# Fitting a minibinder to a DUF59 domain

A phenylalanine sits between two prolines on a loop of our target, a DUF59 domain-containing protein from Chloroflexota. Our starting design, a 66-residue minibinder, surrounds that ring with side chains from three helices.

Target sequence: MSEQTNTSSPKPNRPEWEARKTHPKLAEQAEKALRTVVDPELGMDVVTLGLIRNLQIFDESANLVMILTTPFCPYGPAILEAARRKVEEALQKPTTIELGEEIWERDMMEEGAAEMLGLW

Starting binder: PESRREEYYELFKRNPDAYREYYRFVLRSLGGSDDYIDRLVEQIFRVMERYARRMERYIERRRRRQ

In silico complex, binder last:
């Protein structure tokens, strides 16, 4: 009998962006910009929802890894492009965006956000 | 809510080519290059396949409870 124990965290599933380690001031600037990008279906910003899975900052570029609450949402492409553009503007660096393969889950949201939406 | 996401999935199933062209149209209207659009739409559709399997399991579980 083979068993894999999945560790469930009581805290929100919030990844640590690489950019927070390498470029903490720029990562803070990017986060502020990303908080202006709102998911129109849920009325919350993409950072609060936990949609930003990683940010990498290099000397002359940046790469943003983001997911969507559902890929079938007709607003998805616009949200992705808005996020890419906001980071590009905030960092003044050419920014690429990748769609992460993680499926969005409620525990990715900031503490208290799911309760405010009535998702309990 | 769950019902809104299920509605989008049902629309996708009915018209997958229309979804692809709509996503390409949105990205192009926002200034995307052909290479950017092709890459991002491909990534979106790959994630759609994963979500489709999860959505089908959810629908099947709901049917069994009814």
């Amino acid at each position: 009998m083979s068993e894999q124990t999945n560790t469930s965290s009581p805290k929100p599933n919030r990844p640590e962006w690489e950019a927070r380690k390498t470029h903490p001031k720029l990562a803070e600037q990017a986060e502020k910009a990303l908080r202006t990008v709102v998911d129109p279906e849920l009325g919350m910003d993409v950072v609060t929802l936990g949609l930003i899975r990683n940010l990498q900052i290099f000397d002359e570029s940046a790469n943003l890894v983001m997911i969507l609450t559902t890929p079938f949402c007709p607003y998805g492409p616009a949200i992705l492009e808005a996020a890419r553009r906001k980071v590009e503007e905030a960092l003044q660096k050419p920014t690429t965006i990748e769609l992460g393969e993680e499926i969005w889950e409620r525990d990715m949201m900031e503490e208290g956000a799911a309760e405010m939406l009535g998702l309990w | 809510p769950e019902s809104r996401r299920e509605e989008y999935y049902e629309l996708f199933k009915r018209n997958p080519d229309a979804y692809r062209e709509y996503y390409r149209f949105v990205l192009r209207s926002l200034g995307g290059s052909d290479d950017y659009i092709d890459r991002l739409v491909e990534q979106i559709f790959r994630v759609m396949e994963r979500y489709a399997r999860r959505m089908e399991r959810y629908i099947e579980r709901r049917r069994r409870r009814q």

That phenylalanine is the target's Phe72, and the site extends to a neighboring helix, a strand and the acidic Glu41. Structures and outcomes here are computed rather than measured, with each effect coming from a comparison of predicted interfaces. Every round alters the current lead, meaning the best binder so far.

## Round 1: Y8D+R50K

Does Y8D+R50K weaken binding?

Prediction: Yes, it does.

In the binder's first helix, Tyr8 hydrogen-bonds to the target's Glu41 and lies against Phe72, Cys73 and Pro74. The short, acidic Asp8 reaches only Phe72. In the third helix, Lys50 preserves arginine's bond to the target's Glu101 backbone and adds contact with Ile103. Losing the tyrosine is the likelier cause, though the pair cannot be separated.

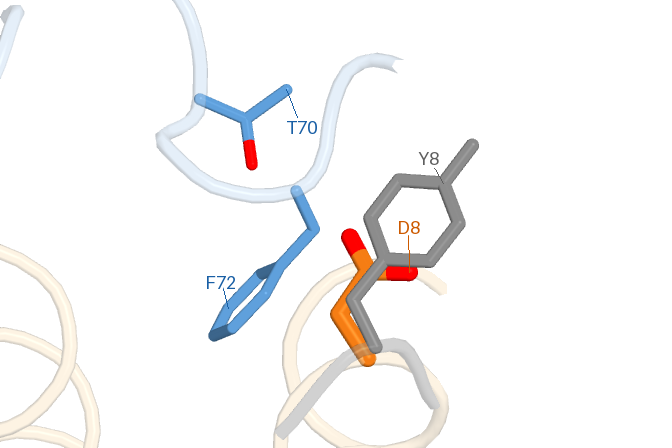
Y8D by the target's Thr70 and Phe72, with the old binder overlaid on the new pose (old side chain gray, new orange, target residues blue). Throughout, dashed lines are the polar contacts of just the one model drawn; a bond that most other predictions lack is treated as absent in the text.

## Round 2: R39M+R46M

Is R39M+R46M likely to make the binder stickier toward the target?

Prediction: No, likely less sticky.

On the binder's third helix, Arg39 hydrogen-bonds to the target's Ile97 backbone, and Arg46 forms a salt bridge with Glu101. Methionine can do neither, and neither replacement finds a lasting contact. A new salt bridge from binder Glu2 to target Arg106 apparently fails to compensate.

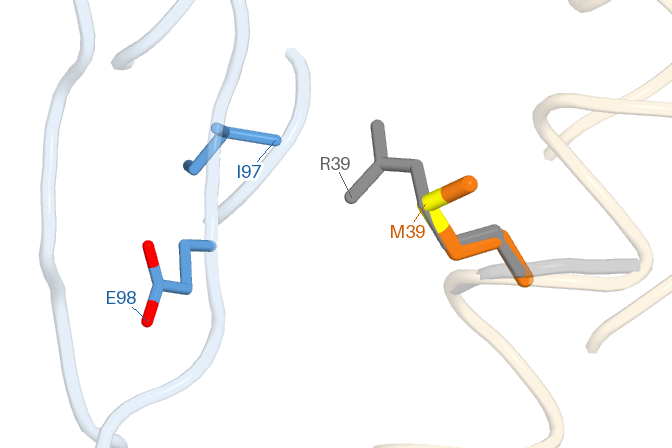
R39M beside the target's Ile97 and Glu98.

## Round 3: Y9F

Would Y9F be a step backward for this binder?

Prediction: Yes, binding worsens.

This first-helix substitution removes only a hydroxyl. Both rings rest against the target's Phe72, so the contacts leave the drop unexplained.

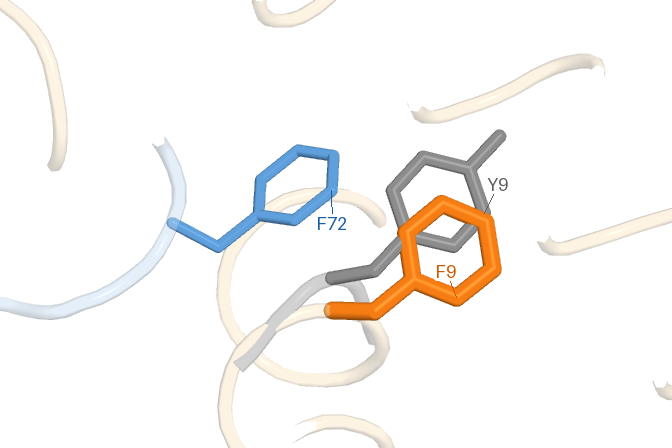
Y9F beside the target's Phe72.

## Round 4: R4E

With R4E, would you call the result a stronger or weaker binder?

Prediction: Weaker.

Arg4, early in the binder's first helix, forms a salt bridge with the target's Glu41. Glutamate puts two negative charges close together instead, probably turning attraction into repulsion.

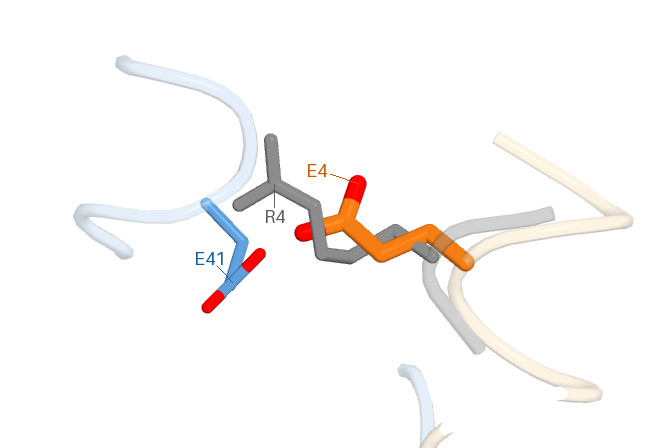
R4E beside the target's Glu41.

## Round 5: Y51Q

Does Y51Q weaken binding?

Prediction: No, it strengthens it.

The binder's third-helix Tyr51 hydrogen-bonds to the target's backbone at Thr69 and Trp104. Gln51 gives up both bonds and a contact with Thr70, but still touches Pro71, Phe72 and Ile103. Meanwhile, binder Arg50 trades its backbone bond to target Glu101 for a salt bridge. A smaller polar side chain may let this region settle more comfortably. Y51Q becomes the current lead.

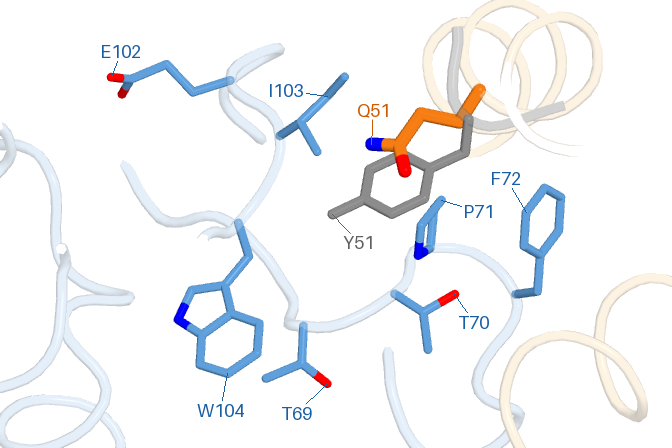
Y51Q amid the target's Thr69 to Phe72 and Glu102 to Trp104.

## Round 6: R50G+Q51R

Is R50G+Q51R likely to make the binder stickier?

Prediction: No, likely far less sticky.

Gly50 abandons the salt bridge to the target's Glu101, while Arg51 touches the same target residues as glutamine. Glycine also tends to destabilize helices, and arginine brings charge to a largely nonpolar patch. Either substitution could contribute.

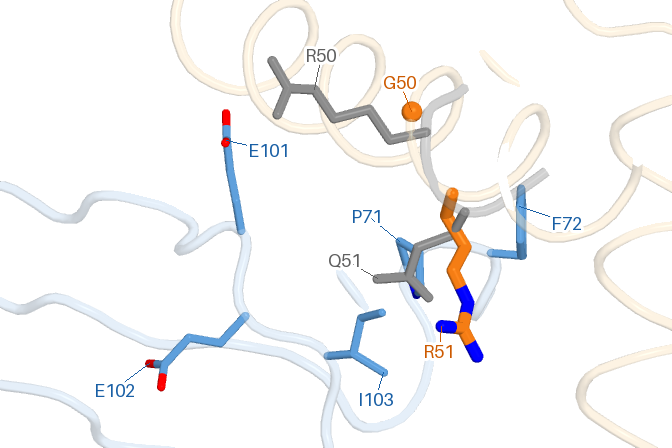
R50G and Q51R near the target's Pro71, Phe72 and Glu101 to Ile103.

## Round 7: Y8N+L27H

Would Y8N+L27H be a step backward?

Prediction: Yes, binding worsens sharply.

The binder loses Tyr8's ring along the target loop, and its second helix loses Leu27, which rests on target Pro77. Polar replacements plausibly suit both surfaces poorly, but this variant has no reliable docked position, so its contacts are unknown.

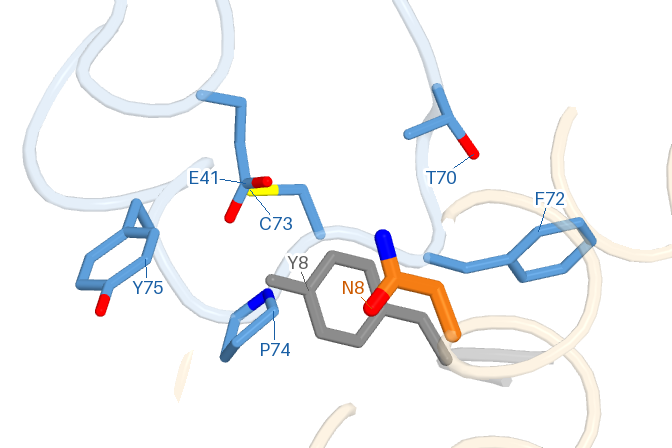
Y8N with the target's Glu41, Thr70 and Phe72 to Tyr75.

## Round 8: L27Y+V47I

Would L27Y+V47I give a stronger or weaker binder?

Prediction: Much weaker.

In the current lead, Leu27 meets the target's Pro77, and third-helix Val47 meets Pro71, Leu99 and Glu101. Both replacements are larger, so crowding is possible. The modelled arrangement is too uncertain to confirm that.

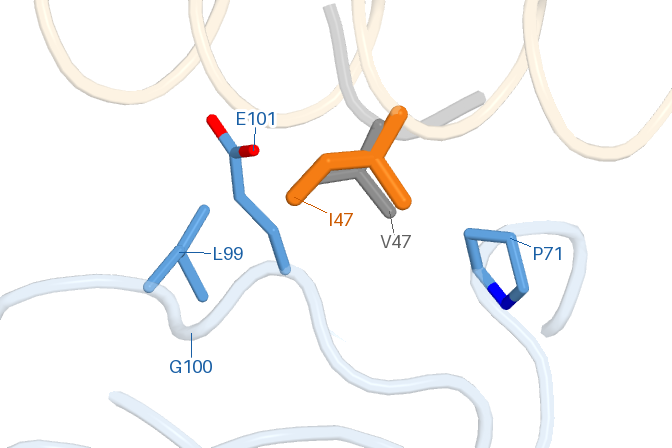
V47I with the target's Pro71 and Leu99 to Glu101.

## Round 9: Y8E

Does Y8E weaken binding?

Prediction: Yes, by a wide margin.

Here the binder's Tyr8 changes alone. Glu8 still touches the target's Phe72, but loses Cys73 and Pro74 and sets a negative charge beside Glu41, where a hydrogen bond used to be. Lost packing and repulsion probably act together.

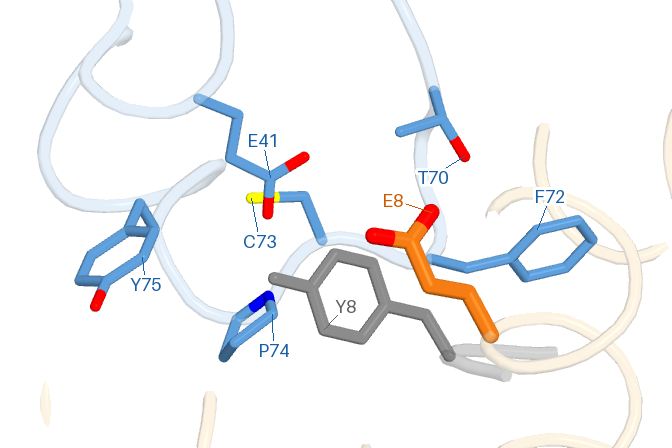
Y8E with the target's Glu41, Thr70 and Phe72 to Tyr75.

## Round 10: R5A+L30M

Is R5A+L30M likely to make the binder stickier?

Prediction: Yes, likely stickier.

In the binder's first helix, Ala5 keeps arginine's contact with target Thr70 but drops Trp104. In the second, Met30 matches leucine, lying against the target's Ala78 and Glu81 with a backbone hydrogen bond to Arg85. Binder Ala52 newly reaches target Phe72. Alanine's preference for helices or methionine's flexibility might help, though neither is tested alone. Both join Y51Q in the current lead.

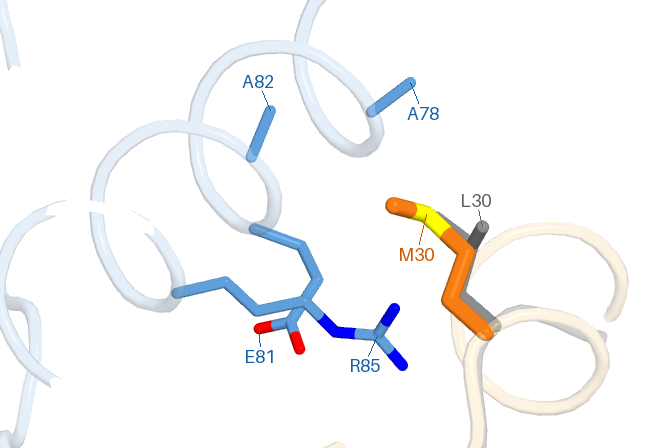
L30M beside the target's Ala78, Glu81, Ala82 and Arg85.

## Round 11: Y9H+L40I

Would Y9H+L40I be a step backward?

Prediction: Yes, a big one.

The binder's His9 still meets target Phe72, though with a smaller, more polar ring. In the third helix, Leu40 sits against the target's Leu80, whereas Ile40 only grazes Leu80 and Ile97. Branching nearer the backbone may spoil that fit, but His9 could share the blame.

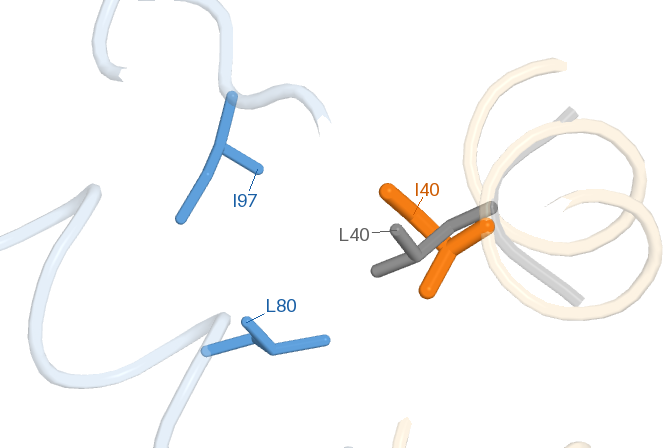
L40I near the target's Leu80 and Ile97.

## Round 12: Q43W

After Q43W, is the binder stronger or weaker?

Prediction: Weaker.

The binder's third-helix Gln43 hydrogen-bonds to the target strand at the Leu99 backbone. Tryptophan keeps a bond there and adds packing against Glu98 and Leu99. Binder Ala5 loses target Thr70, but the contacts offer no clear explanation: touching more of the strand does not guarantee a gain.

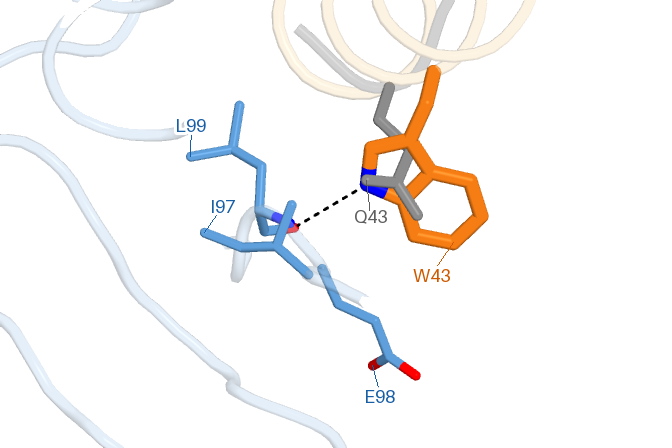
Q43W alongside the target's Ile97, Glu98 and Leu99.

## Round 13: Q51M

Does Q51M weaken binding?

Prediction: Yes, it does.

The binder's Met51 retains the target's Pro71 and Phe72 and also reaches Ile103, while binder Arg50 regains its bond to the target's Glu101 backbone. Those gains do not account for the decline. Perhaps this position prefers a modest side chain with a neutral, polar tip.

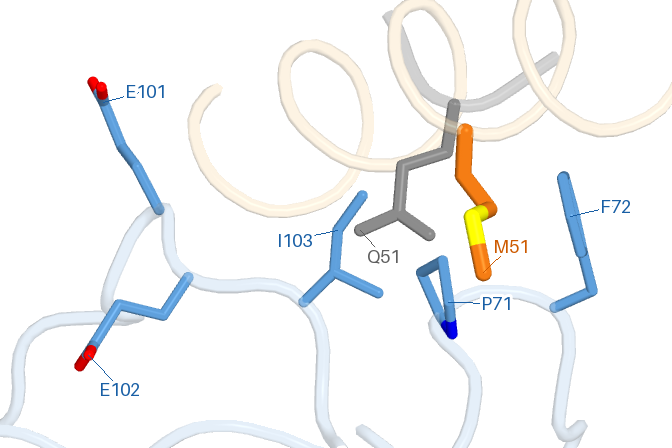
Q51M near the target's Pro71, Phe72 and Glu101 to Ile103.

## Round 14: R39K+R54F

Is R39K+R54F likely to make the binder stickier?

Prediction: No, likely about the same.

On the binder's third helix, Lys39 lets go of the target's Ile97 backbone, and Phe54 touches Ile103 just as arginine does. Both positions may be tolerant, or a loss and a gain may cancel. The current lead stays.

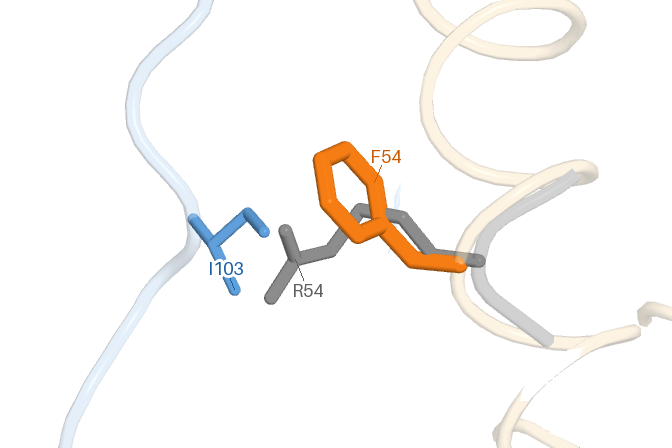
R54F beside the target's Ile103.

## Round 15: Y8L+L27Y

Would Y8L+L27Y be a step backward?

Prediction: Yes, binding worsens considerably.

The binder's Leu8 covers the target's Phe72 and Pro74 but loses Cys73 and cannot hydrogen-bond to Glu41. Tyr27 stays on target Pro77, while binder Tyr36 loses its hold on target Glu81. Nonpolar contact alone may be insufficient at position 8, or the larger Tyr27 may disturb the fit.

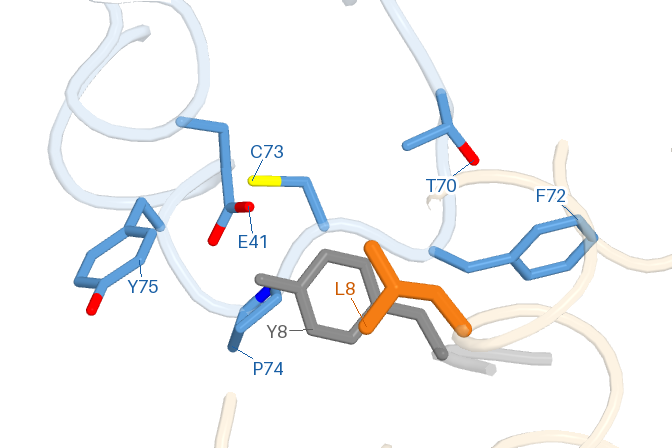
Y8L with the target's Glu41, Thr70 and Phe72 to Tyr75.

## Round 16: F12W+Y23F

Would F12W+Y23F give a stronger or weaker binder?

Prediction: Stronger.

In the binder's first helix, Trp12 presents a broader ring to the target's Phe72. In the second, Phe23 gives up tyrosine's hydrogen bond to the target's Cys73 backbone but stays against Pro74 and Pro77. Aromatic faces suit phenylalanine and proline, which may explain the gain, although the credit belongs to the pair. Both are kept.

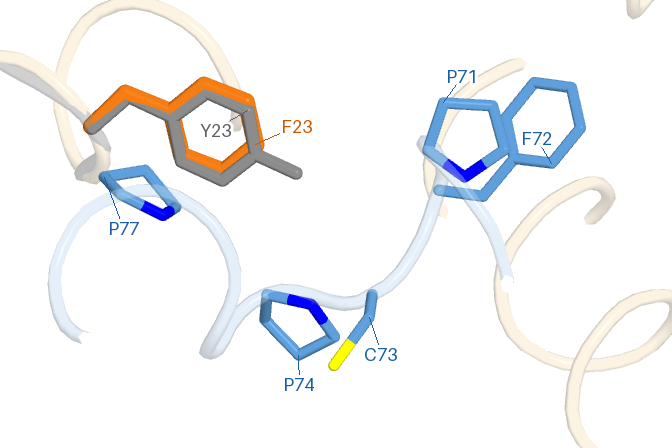
Y23F with the target's Pro71 to Pro74 and Pro77.

## What this target wants

The best design carries R5A+F12W+Y23F+L30M+Y51Q. It is predicted to bind far better than the starting binder, with a confidently modelled interface.

Final binder: PESRAEEYYELWKRNPDAYREYFRFVLRSMGGSDDYIDRLVEQIFRVMERQARRMERYIERRRRRQ

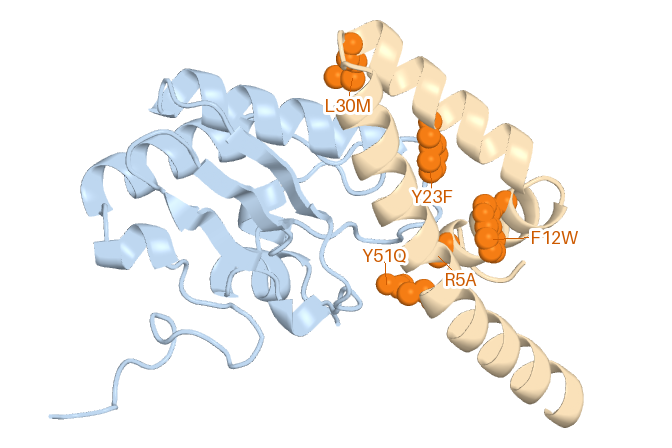
The whole final complex, with the target pale blue, the binder pale orange and side chains that differ from the start as orange spheres.

The predictions favor aromatic rings around the target's Phe72 and nearby prolines, supplied by binder Tyr8, Tyr9, Trp12 and Phe23. Tyr8 looks especially valuable, pairing a ring for the loop with a hydroxyl for target Glu41. Every variant lacking it fares worse.

They also favor keeping the binder's aliphatic contacts: Leu27 on target Pro77, Met30 on Ala78, Leu40 on Leu80, and Val47 on Pro71 and Leu99. This evidence is less direct, since those positions change only in pairs.

Among polar binder residues, the predictions favor Arg4 facing target Glu41 and Gln43 along the strand, and tentatively Arg50 facing target Glu101. At position 51, neutral glutamine beats both tyrosine and methionine.

They count against acidic side chains near the target's Glu41, tryptophan at binder position 43, and stripping the hydroxyl from binder Tyr9. Extra bulk at binder positions 27 and 47 also looks risky.